# Reading an Antibody Interface, One Edit at a Time

Target, an ABM domain-containing protein from an Actinomycetota bacterium (possibly one domain of it): MSEPLQDLLPGRTGLMVRLLAQPGRRPALLDALHRYADELADAEPQTEAFVMCLDPQEQNAVWLFEWFSGLDGQDQHRASAPFSGLIAELSEVLGEEPQVLPLEPLRMHINYRPQA

Starting binder, an antibody Fv with heavy chain (HC) and light chain (LC): VH: QVQLQQSDAELVKPGASVKISCKASGYRFSLDAMHWAKQKPEQGLEWIGYIDLLYNDIKYNEKFKGKATLTADKSSSTAYMQLNSLTSEDSAVYFCKRQVIDHWGQGTTLTVSS VL: DIQMTQSPASLSVSVGETVTITCRASENINKGLAWYQQKQGKSPQLLVYAASKLADGVPSRFSGSGSGTQYSLKINSLQSEDFGSYYCQHEYTSPMTFGGGTRLEIK

The predicted pose of the binder on its target:
Amino acid sequence: MSEPLQDLLPGRTGLMVRLLAQPGRRPALLDALHRYADELADAEPQTEAFVMCLDPQEQNAVWLFEWFSGLDGQDQHRASAPFSGLIAELSEVLGEEPQVLPLEPLRMHINYRPQA
Amino acid sequence: QVQLQQSDAELVKPGASVKISCKASGYRFSLDAMHWAKQKPEQGLEWIGYIDLLYNDIKYNEKFKGKATLTADKSSSTAYMQLNSLTSEDSAVYFCKRQVIDHWGQGTTLTVSS
Amino acid sequence: DIQMTQSPASLSVSVGETVTITCRASENINKGLAWYQQKQGKSPQLLVYAASKLADGVPSRFSGSGSGTQYSLKINSLQSEDFGSYYCQHEYTSPMTFGGGTRLEIK
């Protein structure tokens, strides 16, 4: 639920990330990402968004969009135990270095809310 | 097997600069971050900062801004810390450590004497 | 900056005793805390991460606990190889400060 002007995201940092798994390893990459995502609410409360998308043209690629609040949100993300676990798993499944594009988030609007 | 091999001990004069190296092996250097810490003899540890190779980001403890400069060379899997304008207060053992699955280098002893 | 207050500064204990070392953070660090052991002349070695997770190869007589601002390292049935210095460090935000250390001496 958003308030007026809460859609604006001043002081955030964001990332667009492309991960390419080794041939046939996208299911393992997704499993690792899902395990990480399941822990975000407790371990990384300043990770305000973590969006996973399948690449429709490259079967081994996954795209992530994520961003962090506060001056320390990315530090908290970097230091979290679930993130350390993810990085260790990525070392075994990735076919190339991640492509990481830093962004400055400006506004987020979400019409859809999953029913609780 | 993960190893962090630091450069040899240094004996330098006040006012000089030194560049300490930390060569990594046994893991994907480019997915991790390298932290640096200072320890004076018989004293505790101070966090200096990190260089993150995944996000290409550098953070410093404010106490060490201007004193320390962190760099890395992904092609050689080596992290570096340069210390400038050395004084006797900079005499210490300096450690590198990786962030993921914590490993520490063996330490590099810096002695600044006139 | 988050300050880490570690106590005690030193202990002299016998083999077989149980030891508890504490760290207090000046702000909530959400279990972003590690414990290290350092032998004289050696690099620190990780014992516990995420406040309570035991690092690979660390004996089960070591355990970490805590949340919020209060954290503890416990060593059950102390062994002679456990003497040395112990440090906590938070990894919650920059600067990632260490506690002042605890020197553990075996009588």

The site on the target is mostly helical. One stretch, Asp72 to Ser80, is rich in charged and polar side chains, including Asp75 and Arg78. Nearby lies a greasier surface with Ile87, Leu90 and Leu94, bordered by acidic Glu96 and Glu97. Leu15 and Val100 add a small hydrophobic patch from the strands.

Every structure and every outcome here is computed; nobody has measured binding. Binder residues carry HC or LC and are numbered sequentially along each chain, not by an antibody scheme; other residues belong to the target. Each trial edits the baseline, the best design so far. An edit that scores above it is carried forward, and any other is dropped.

## Trial 1: HC Tyr55Glu / LC Tyr92Glu

What happens when two interface tyrosines, one in CDR-H2 and one in CDR-L3, both become glutamate?

Result: The pair scores far below the baseline, which stays as it is. In the baseline, HC Tyr55 packs against Leu15, His77, Phe83 and Val100 and hydrogen-bonds to His77, while LC Tyr92 packs on and hydrogen-bonds to Gln76. With both edits, the model finds no placement it can trust, so there are no new contacts to read. A likely reason is that glutamate brings charge where aromatic surface was in use, though the trial cannot divide the blame.

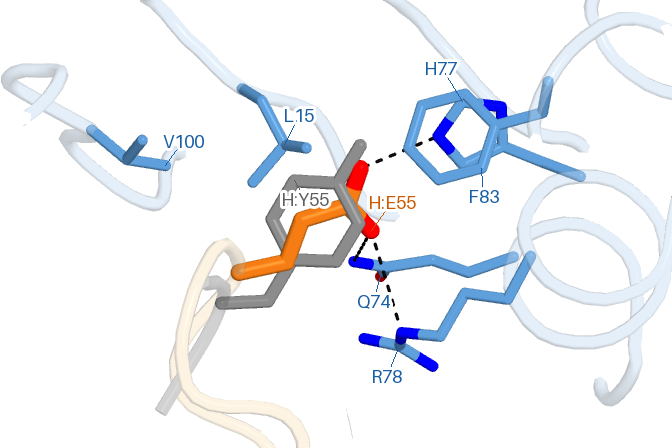
HC Tyr55Glu near target residues Leu15, Gln74, His77, Arg78, Phe83 and Val100, with the old side chain in gray, the new one in orange and the target in blue. Each close-up shows one of several predicted models, with close polar atoms joined by dashes; some don't hold up in repeat predictions, and the text doesn't count them.

## Trial 2: HC Tyr50Ile

Can a CDR-H2 tyrosine that hydrogen-bonds to the target give way to a purely greasy isoleucine?

Result: The edit is predicted to boost binding, and Ile50 joins the baseline. HC Tyr50 hydrogen-bonds to Asp75 and Arg78 and packs on Arg78; HC Ile50 only grazes Arg78. Elsewhere HC Val100 gains packing on Ser84, but a few contacts made by HC Arg28, LC Tyr92 and LC Thr93 disappear. On balance the contacts shrink, so they do not explain the gain.

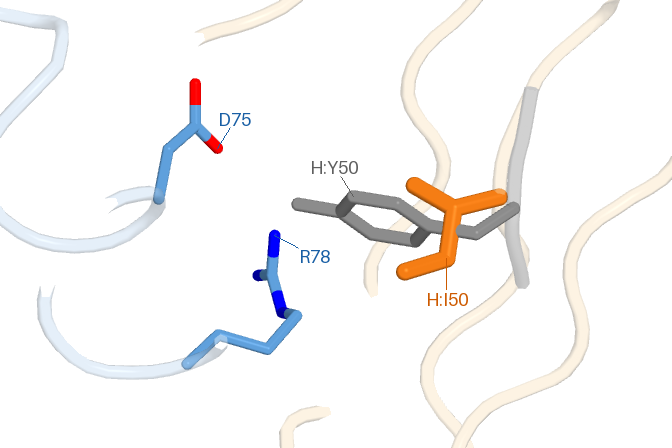
HC Tyr50Ile beside target residues Asp75 and Arg78.

## Trial 3: LC Gly32Phe / LC Tyr92Gln

What if CDR-L1 gains an aromatic ring while the CDR-L3 tyrosine becomes a polar glutamine?

Result: Together these edits score above the baseline, and both are carried forward. LC Gly32 has no steady contact with the target, whereas LC Phe32 packs on Gln76, Ala79 and Ser80. LC Tyr92 gives up its packing and hydrogen bond at Gln76; LC Gln92 instead hydrogen-bonds to Gln46 and Asp72. The new ring probably helps by covering surface that glycine leaves bare, but this trial alone cannot separate it from the glutamine.

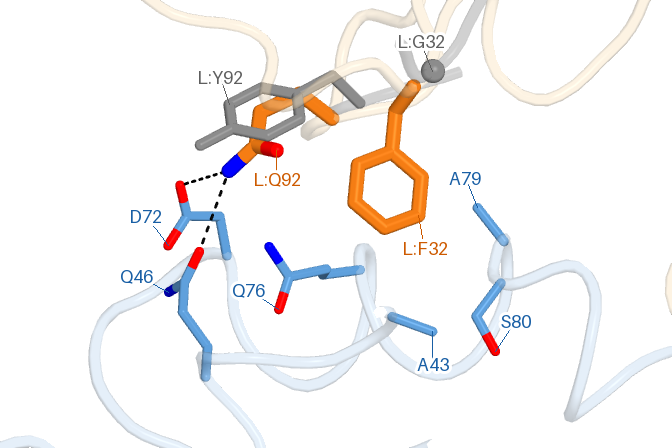
LC Tyr92Gln and LC Gly32Phe near target residues Ala43, Gln46, Asp72, Gln76, Ala79 and Ser80.

## Trial 4: HC Asp32Asn / HC Val100Thr

How does the interface respond when CDR-H1 loses a negative charge and a CDR-H3 valine becomes threonine?

Result: The pair is expected to help, and both edits enter the baseline. HC Asp32 has no steady contact, and HC Asn32 merely brushes Ile87. The clearer change is at position 100: HC Val100 packs on Ser84 and Ile87, while HC Thr100 packs on Ala79 and its side chain hydrogen-bonds to the Ala79 backbone. That polar contact may contribute, but the share owed to each edit is unknown.

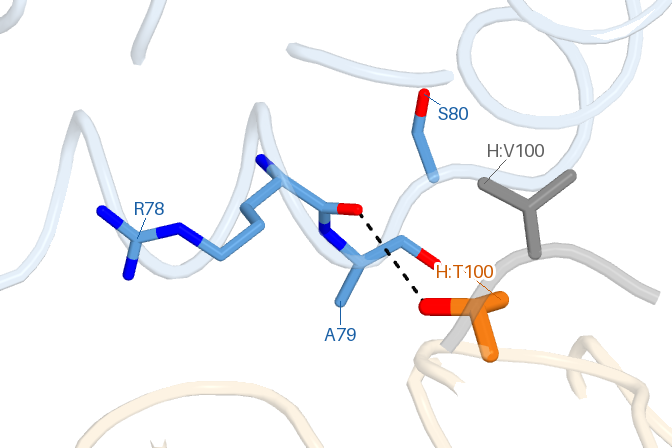
HC Val100Thr near target residues Arg78, Ala79 and Ser80, with the old binder laid onto the new pose.

## Trial 5: LC Asn30Asp

Does a negative charge in CDR-L1 matter at the edge of the interface?

Result: It scores level with the baseline, so Asn30 is kept. LC Asn30 only grazes Gln46 and Gln76. LC Asp30 hydrogen-bonds to Gln76, yet the added contact brings no predicted gain. Perhaps a single polar bond to an uncharged side chain is worth little here.

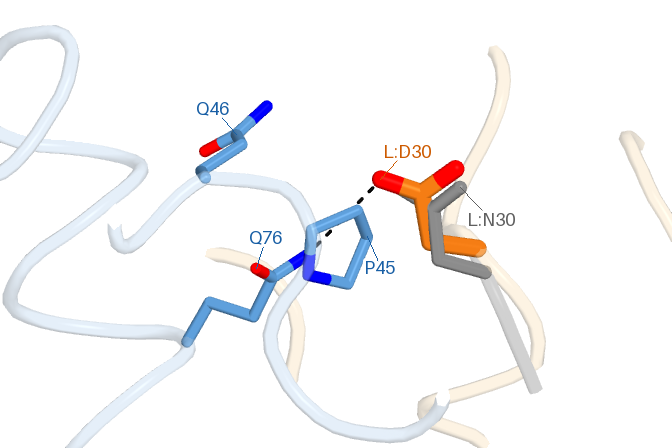
LC Asn30Asp near target residues Pro45, Gln46 and Gln76.

## Trial 6: LC Thr93Ser

Is the extra methyl group of a CDR-L3 threonine needed?

Result: The prediction barely moves, and Thr93 stays in the baseline. LC Thr93 packs on Asp72 and hydrogen-bonds to Asp75; LC Ser93 keeps the packing but loses the hydrogen bond. The two side chains are both small and polar, which fits the similar scores, and the lost bond appears to cost little.

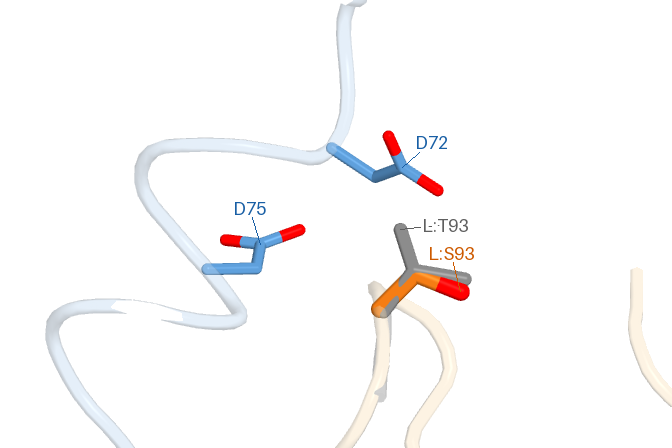
LC Thr93Ser beside target residues Asp72 and Asp75.

## Trial 7: HC Asn32Ile / HC Tyr55Ile

Can isoleucine serve in both CDR-H1 and CDR-H2, replacing an asparagine and a tyrosine?

Result: The double edit is predicted to diminish binding severely, and the baseline holds. HC Ile32 gains packing on Ile87, where Asn32 only touches. HC Ile55 still packs on Leu15 and now on Gln74, but the tyrosine's contacts with His77, Phe83 and Val100 are gone, including the His77 hydrogen bond. HC Leu54 picks up packing on Val100. Losing the larger, partly polar ring is a plausible cause, though the edit at position 32 may share it.

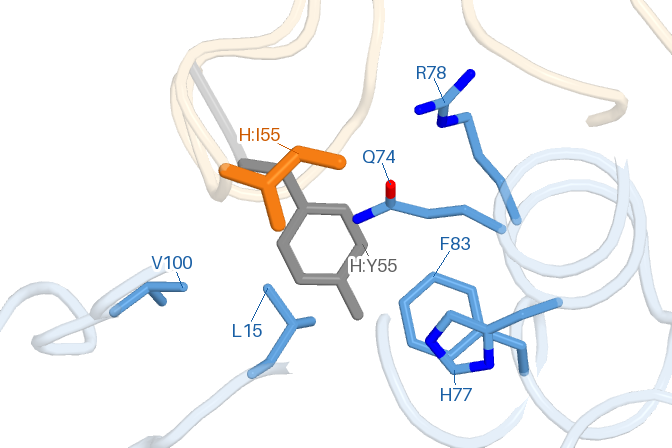
HC Tyr55Ile near target residues Leu15, Gln74, His77, Arg78, Phe83 and Val100.

## Trial 8: HC Gln99Ile / LC Phe32Gly

What follows if CDR-H3 loses a polar side chain and CDR-L1 loses its ring?

Result: This combination falls far below the baseline and is dropped. HC Gln99 packs on Arg78 and its side chain hydrogen-bonds to the Arg78 backbone; HC Ile99 only skims Ser84. LC Gly32 makes no steady contact, so the packing on Gln76, Ala79 and Ser80 goes too. Isoleucine cannot replace the side-chain hydrogen bond, a likely part of the cost, but the two losses arrive together.

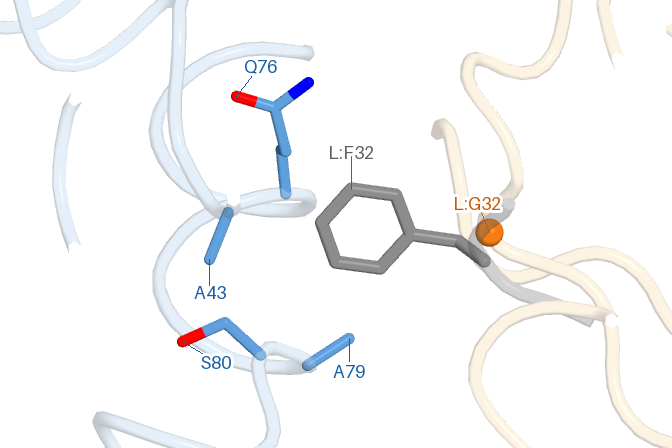
LC Phe32Gly near target residues Ala43, Gln76, Ala79 and Ser80.

## Trial 9: HC Leu31Phe / HC Asp57Gly

Does a larger CDR-H1 side chain make up for removing an acidic one from CDR-H2?

Result: The pair is expected to hurt, and neither edit is kept. HC Leu31 packs on Leu90, Ser91 and Pro98; HC Phe31 holds these and adds Leu94 and Glu97. HC Asp57, however, forms a salt bridge with Arg78, and HC Gly57 touches nothing steadily. The lost charge pairing is the likelier culprit, given that Phe31 gains contacts, but no trial tests either edit alone.

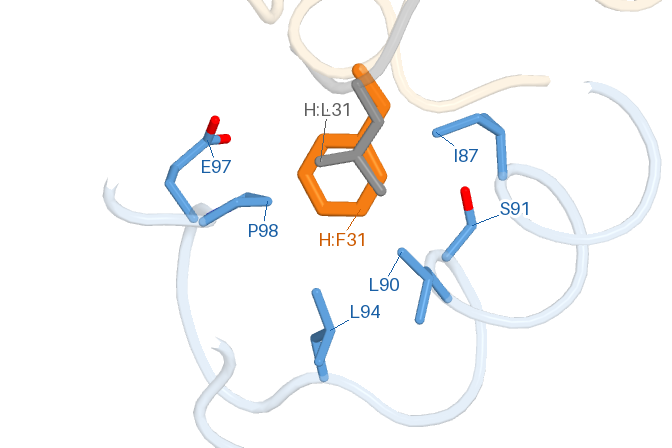
HC Leu31Phe near target residues Ile87, Leu90, Ser91, Leu94, Glu97 and Pro98.

## Trial 10: HC Arg28Tyr

Can a tyrosine stand in for the arginine in CDR-H1?

Result: It scores far below the baseline, so Arg28 remains. HC Arg28 forms a salt bridge with Glu97, packs on Ser91, and reaches the backbones of Ser91 and Leu94 with side-chain hydrogen bonds. HC Tyr28 retains only the Ser91 packing. Small packing gains by HC Leu31, HC Leu54 and LC Glu91 do not compensate. The natural inference is that this acidic corner favors a positive charge, which tyrosine lacks.

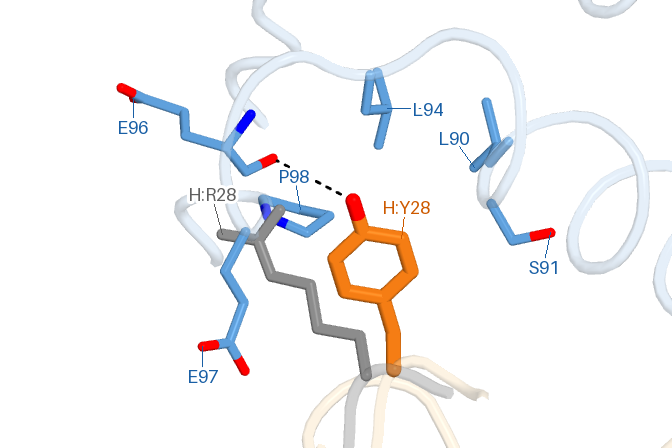
HC Arg28Tyr near target residues Leu90, Ser91, Leu94, Glu96, Glu97 and Pro98, with the old binder laid onto the new pose.

## Trial 11: LC Phe32Gly

What does the CDR-L1 ring contribute when it is removed by itself?

Result: The edit is predicted to diminish binding, and Phe32 stays. Its packing on Gln76, Ala79 and Ser80 vanishes, and hydrogen bonds from LC Gln92 to Gln76 and from LC Thr93 to Asp75 go as well. Scattered new packing elsewhere does not offset this. With no other edit involved, the loss of the ring's bulk is a reasonable explanation. The drop is smaller than in Trial 8, which suggests that HC Gln99Ile added harm there.

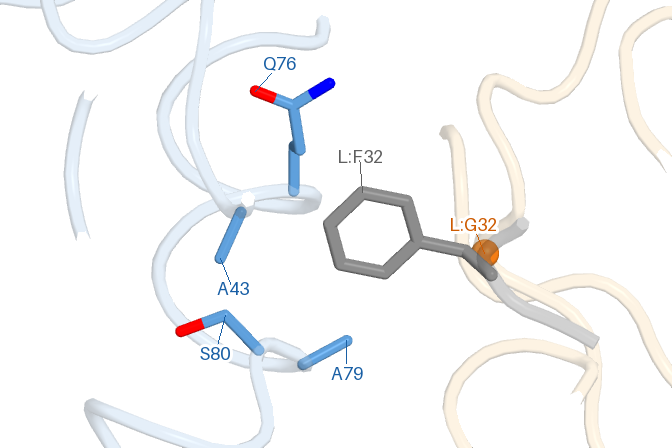
LC Phe32Gly, as a lone edit, near target residues Ala43, Gln76, Ala79 and Ser80.

## Trial 12: HC Asp52Tyr / LC Ser94Tyr

Can tyrosine replace an acidic residue in CDR-H2 and a small one in CDR-L3?

Result: The pair lands far below the baseline and is discarded. HC Asp52 packs on Arg78 and forms a salt bridge with it, while LC Ser94 hydrogen-bonds to Asp75 through its own backbone. After the edits, the model offers no dependable placement of the binder. Losing the negative charge opposite Arg78 probably hurts, and the added bulk in CDR-L3 may too; their shares are unresolved.

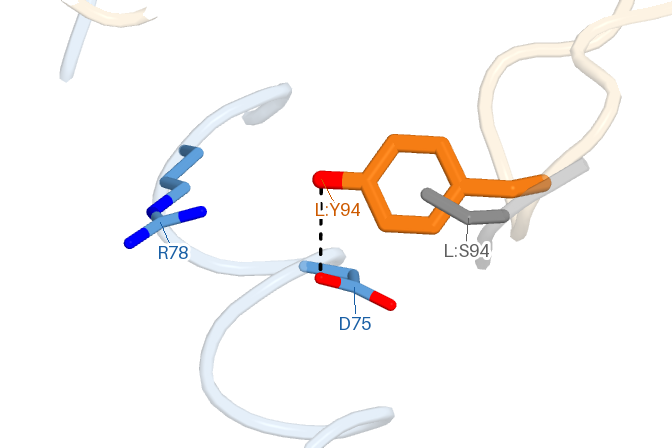
LC Ser94Tyr beside target residues Asp75 and Arg78.

## Trial 13: HC Ser30His

Would a larger ring in CDR-H1 suit the neighborhood of Glu97?

Result: It scores below the baseline, and Ser30 is retained. HC Ser30 hydrogen-bonds to Glu97; HC His30 packs on that residue but no longer hydrogen-bonds to it. LC Glu91 gains packing on Ala79, without rescuing the score. The exchange suggests that a polar bond to this acidic side chain is worth more than added packing.

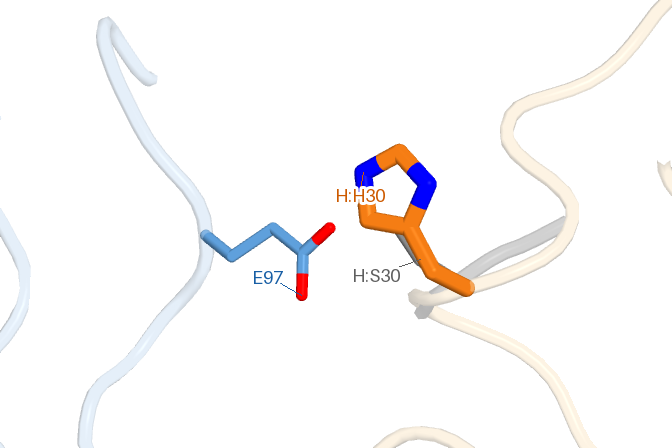
HC Ser30His beside target residue Glu97.

## Trial 14: LC Phe32Ala

Is a small methyl side chain enough at the CDR-L1 position?

Result: The edit is expected to hurt, so the baseline keeps Phe32. LC Ala32 only grazes Ala79, where the ring packs on Gln76, Ala79 and Ser80. LC Gln92 also loses its hydrogen bond to Gln76, while HC Ile50 gains packing on Arg78. As with glycine, the likely problem is too little side chain to cover the surface.

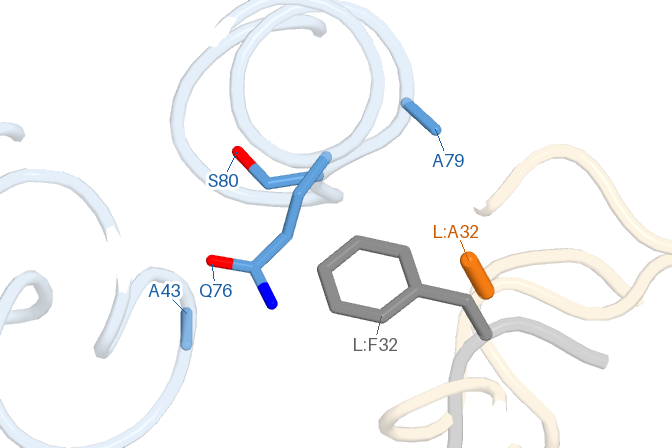
LC Phe32Ala near target residues Ala43, Gln76, Ala79 and Ser80.

## Trial 15: HC Gln99Asn / LC Phe32Ser

What if CDR-H3 keeps its amide but on a shorter side chain, while CDR-L1 takes a small polar residue?

Result: Binding is predicted to suffer greatly, and both edits are dropped. HC Asn99 barely meets Ser84 and loses the packing and hydrogen bond at Arg78. LC Ser32 has no steady contact. HC Ile101 gains packing on Ser84, a modest return. Asparagine may simply be too short to do glutamine's job, though the lost ring clouds the verdict.

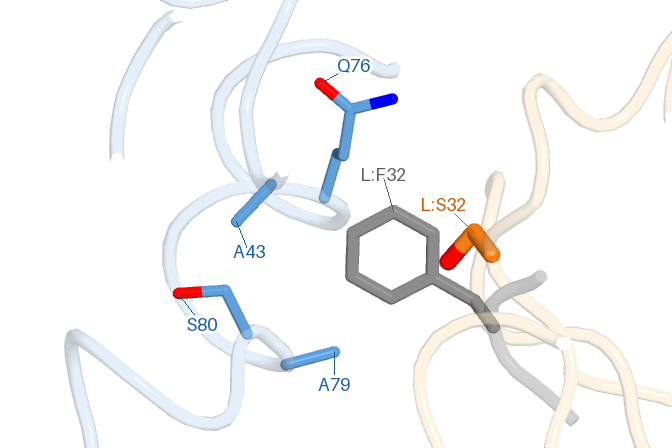
LC Phe32Ser near target residues Ala43, Gln76, Ala79 and Ser80.

## Trial 16: HC Asn32Leu / LC Phe32Tyr

Do a greasier CDR-H1 and a hydroxyl on the CDR-L1 ring improve the fit?

Result: The pair scores far below the baseline, which is unchanged. Yet HC Leu32 packs on Ile87, and LC Tyr32 keeps all of the phenylalanine's packing while its side chain adds a hydrogen bond to the Gln76 backbone. Some contacts fade, including the LC Gln92 hydrogen bond to Gln46, but others appear. The contacts do not explain so large a drop, nor show which edit causes it.

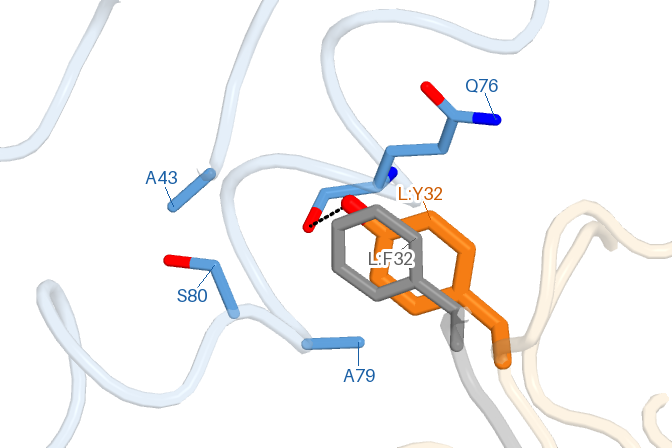
LC Phe32Tyr near target residues Ala43, Gln76, Ala79 and Ser80.

## Trial 17: LC Ser94Arg

Could a positive charge in CDR-L3 exploit nearby Asp75?

Result: The edit is predicted to diminish binding strongly, and Ser94 stays. LC Arg94 keeps the backbone hydrogen bond to Asp75 but shows no salt bridge with it, and LC Gln92 loses its hydrogen bond to Gln76. These changes look too small for the size of the drop. Poor tolerance of bulk is one possibility.

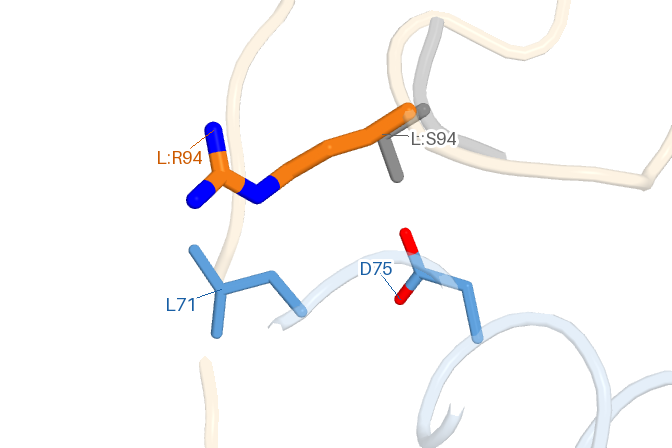
LC Ser94Arg beside target residues Leu71 and Asp75.

## The best design

The overall best is the baseline set in Trial 4. It differs from the start by HC Tyr50Ile, HC Asp32Asn, HC Val100Thr, LC Gly32Phe and LC Tyr92Gln, and it is predicted to bind far better than the start.

Final binder, heavy and light chains: VH: QVQLQQSDAELVKPGASVKISCKASGYRFSLNAMHWAKQKPEQGLEWIGIIDLLYNDIKYNEKFKGKATLTADKSSSTAYMQLNSLTSEDSAVYFCKRQTIDHWGQGTTLTVSS VL: DIQMTQSPASLSVSVGETVTITCRASENINKFLAWYQQKQGKSPQLLVYAASKLADGVPSRFSGSGSGTQYSLKINSLQSEDFGSYYCQHEQTSPMTFGGGTRLEIK

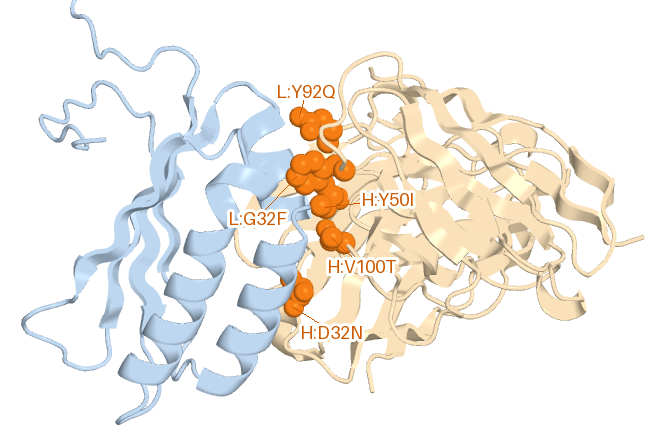
The whole final complex, with the target in pale blue, the binder in pale orange and the side chains that differ from the start as orange spheres.

## What this target wants from a binder

The predictions favor matching charge with charge. HC Arg28 suits acidic Glu97, and its replacement by tyrosine is costly. HC Asp52 and HC Asp57 pair with Arg78, and HC Lys59 with Asp75; edits removing either aspartate score poorly, though always alongside another edit. HC Ser30 appears best left small and polar beside Glu97.

They also favor an aromatic side chain at LC position 32, over Gln76, Ala79 and Ser80. Phenylalanine is the safe choice: glycine and alanine each lose ground alone, serine fails in company, and tyrosine remains unsettled because it was tried only with another edit. HC Tyr55 looks valuable for combining packing with a hydrogen bond to His77, and neither glutamate nor isoleucine replaces it in the pairs tried. HC Gln99 seems to need both its length and its polar end to reach the Arg78 backbone.

Some positions look forgiving: LC Asn30Asp and LC Thr93Ser change little. LC Ser94 does not, so large side chains there are best avoided. Greasy replacements for HC Asn32 are also doubtful, since both pairs containing one fall far behind. Finally, HC Tyr50Ile gains while losing contacts, and Trial 16 fails while keeping most of them: a longer contact list does not guarantee a better prediction.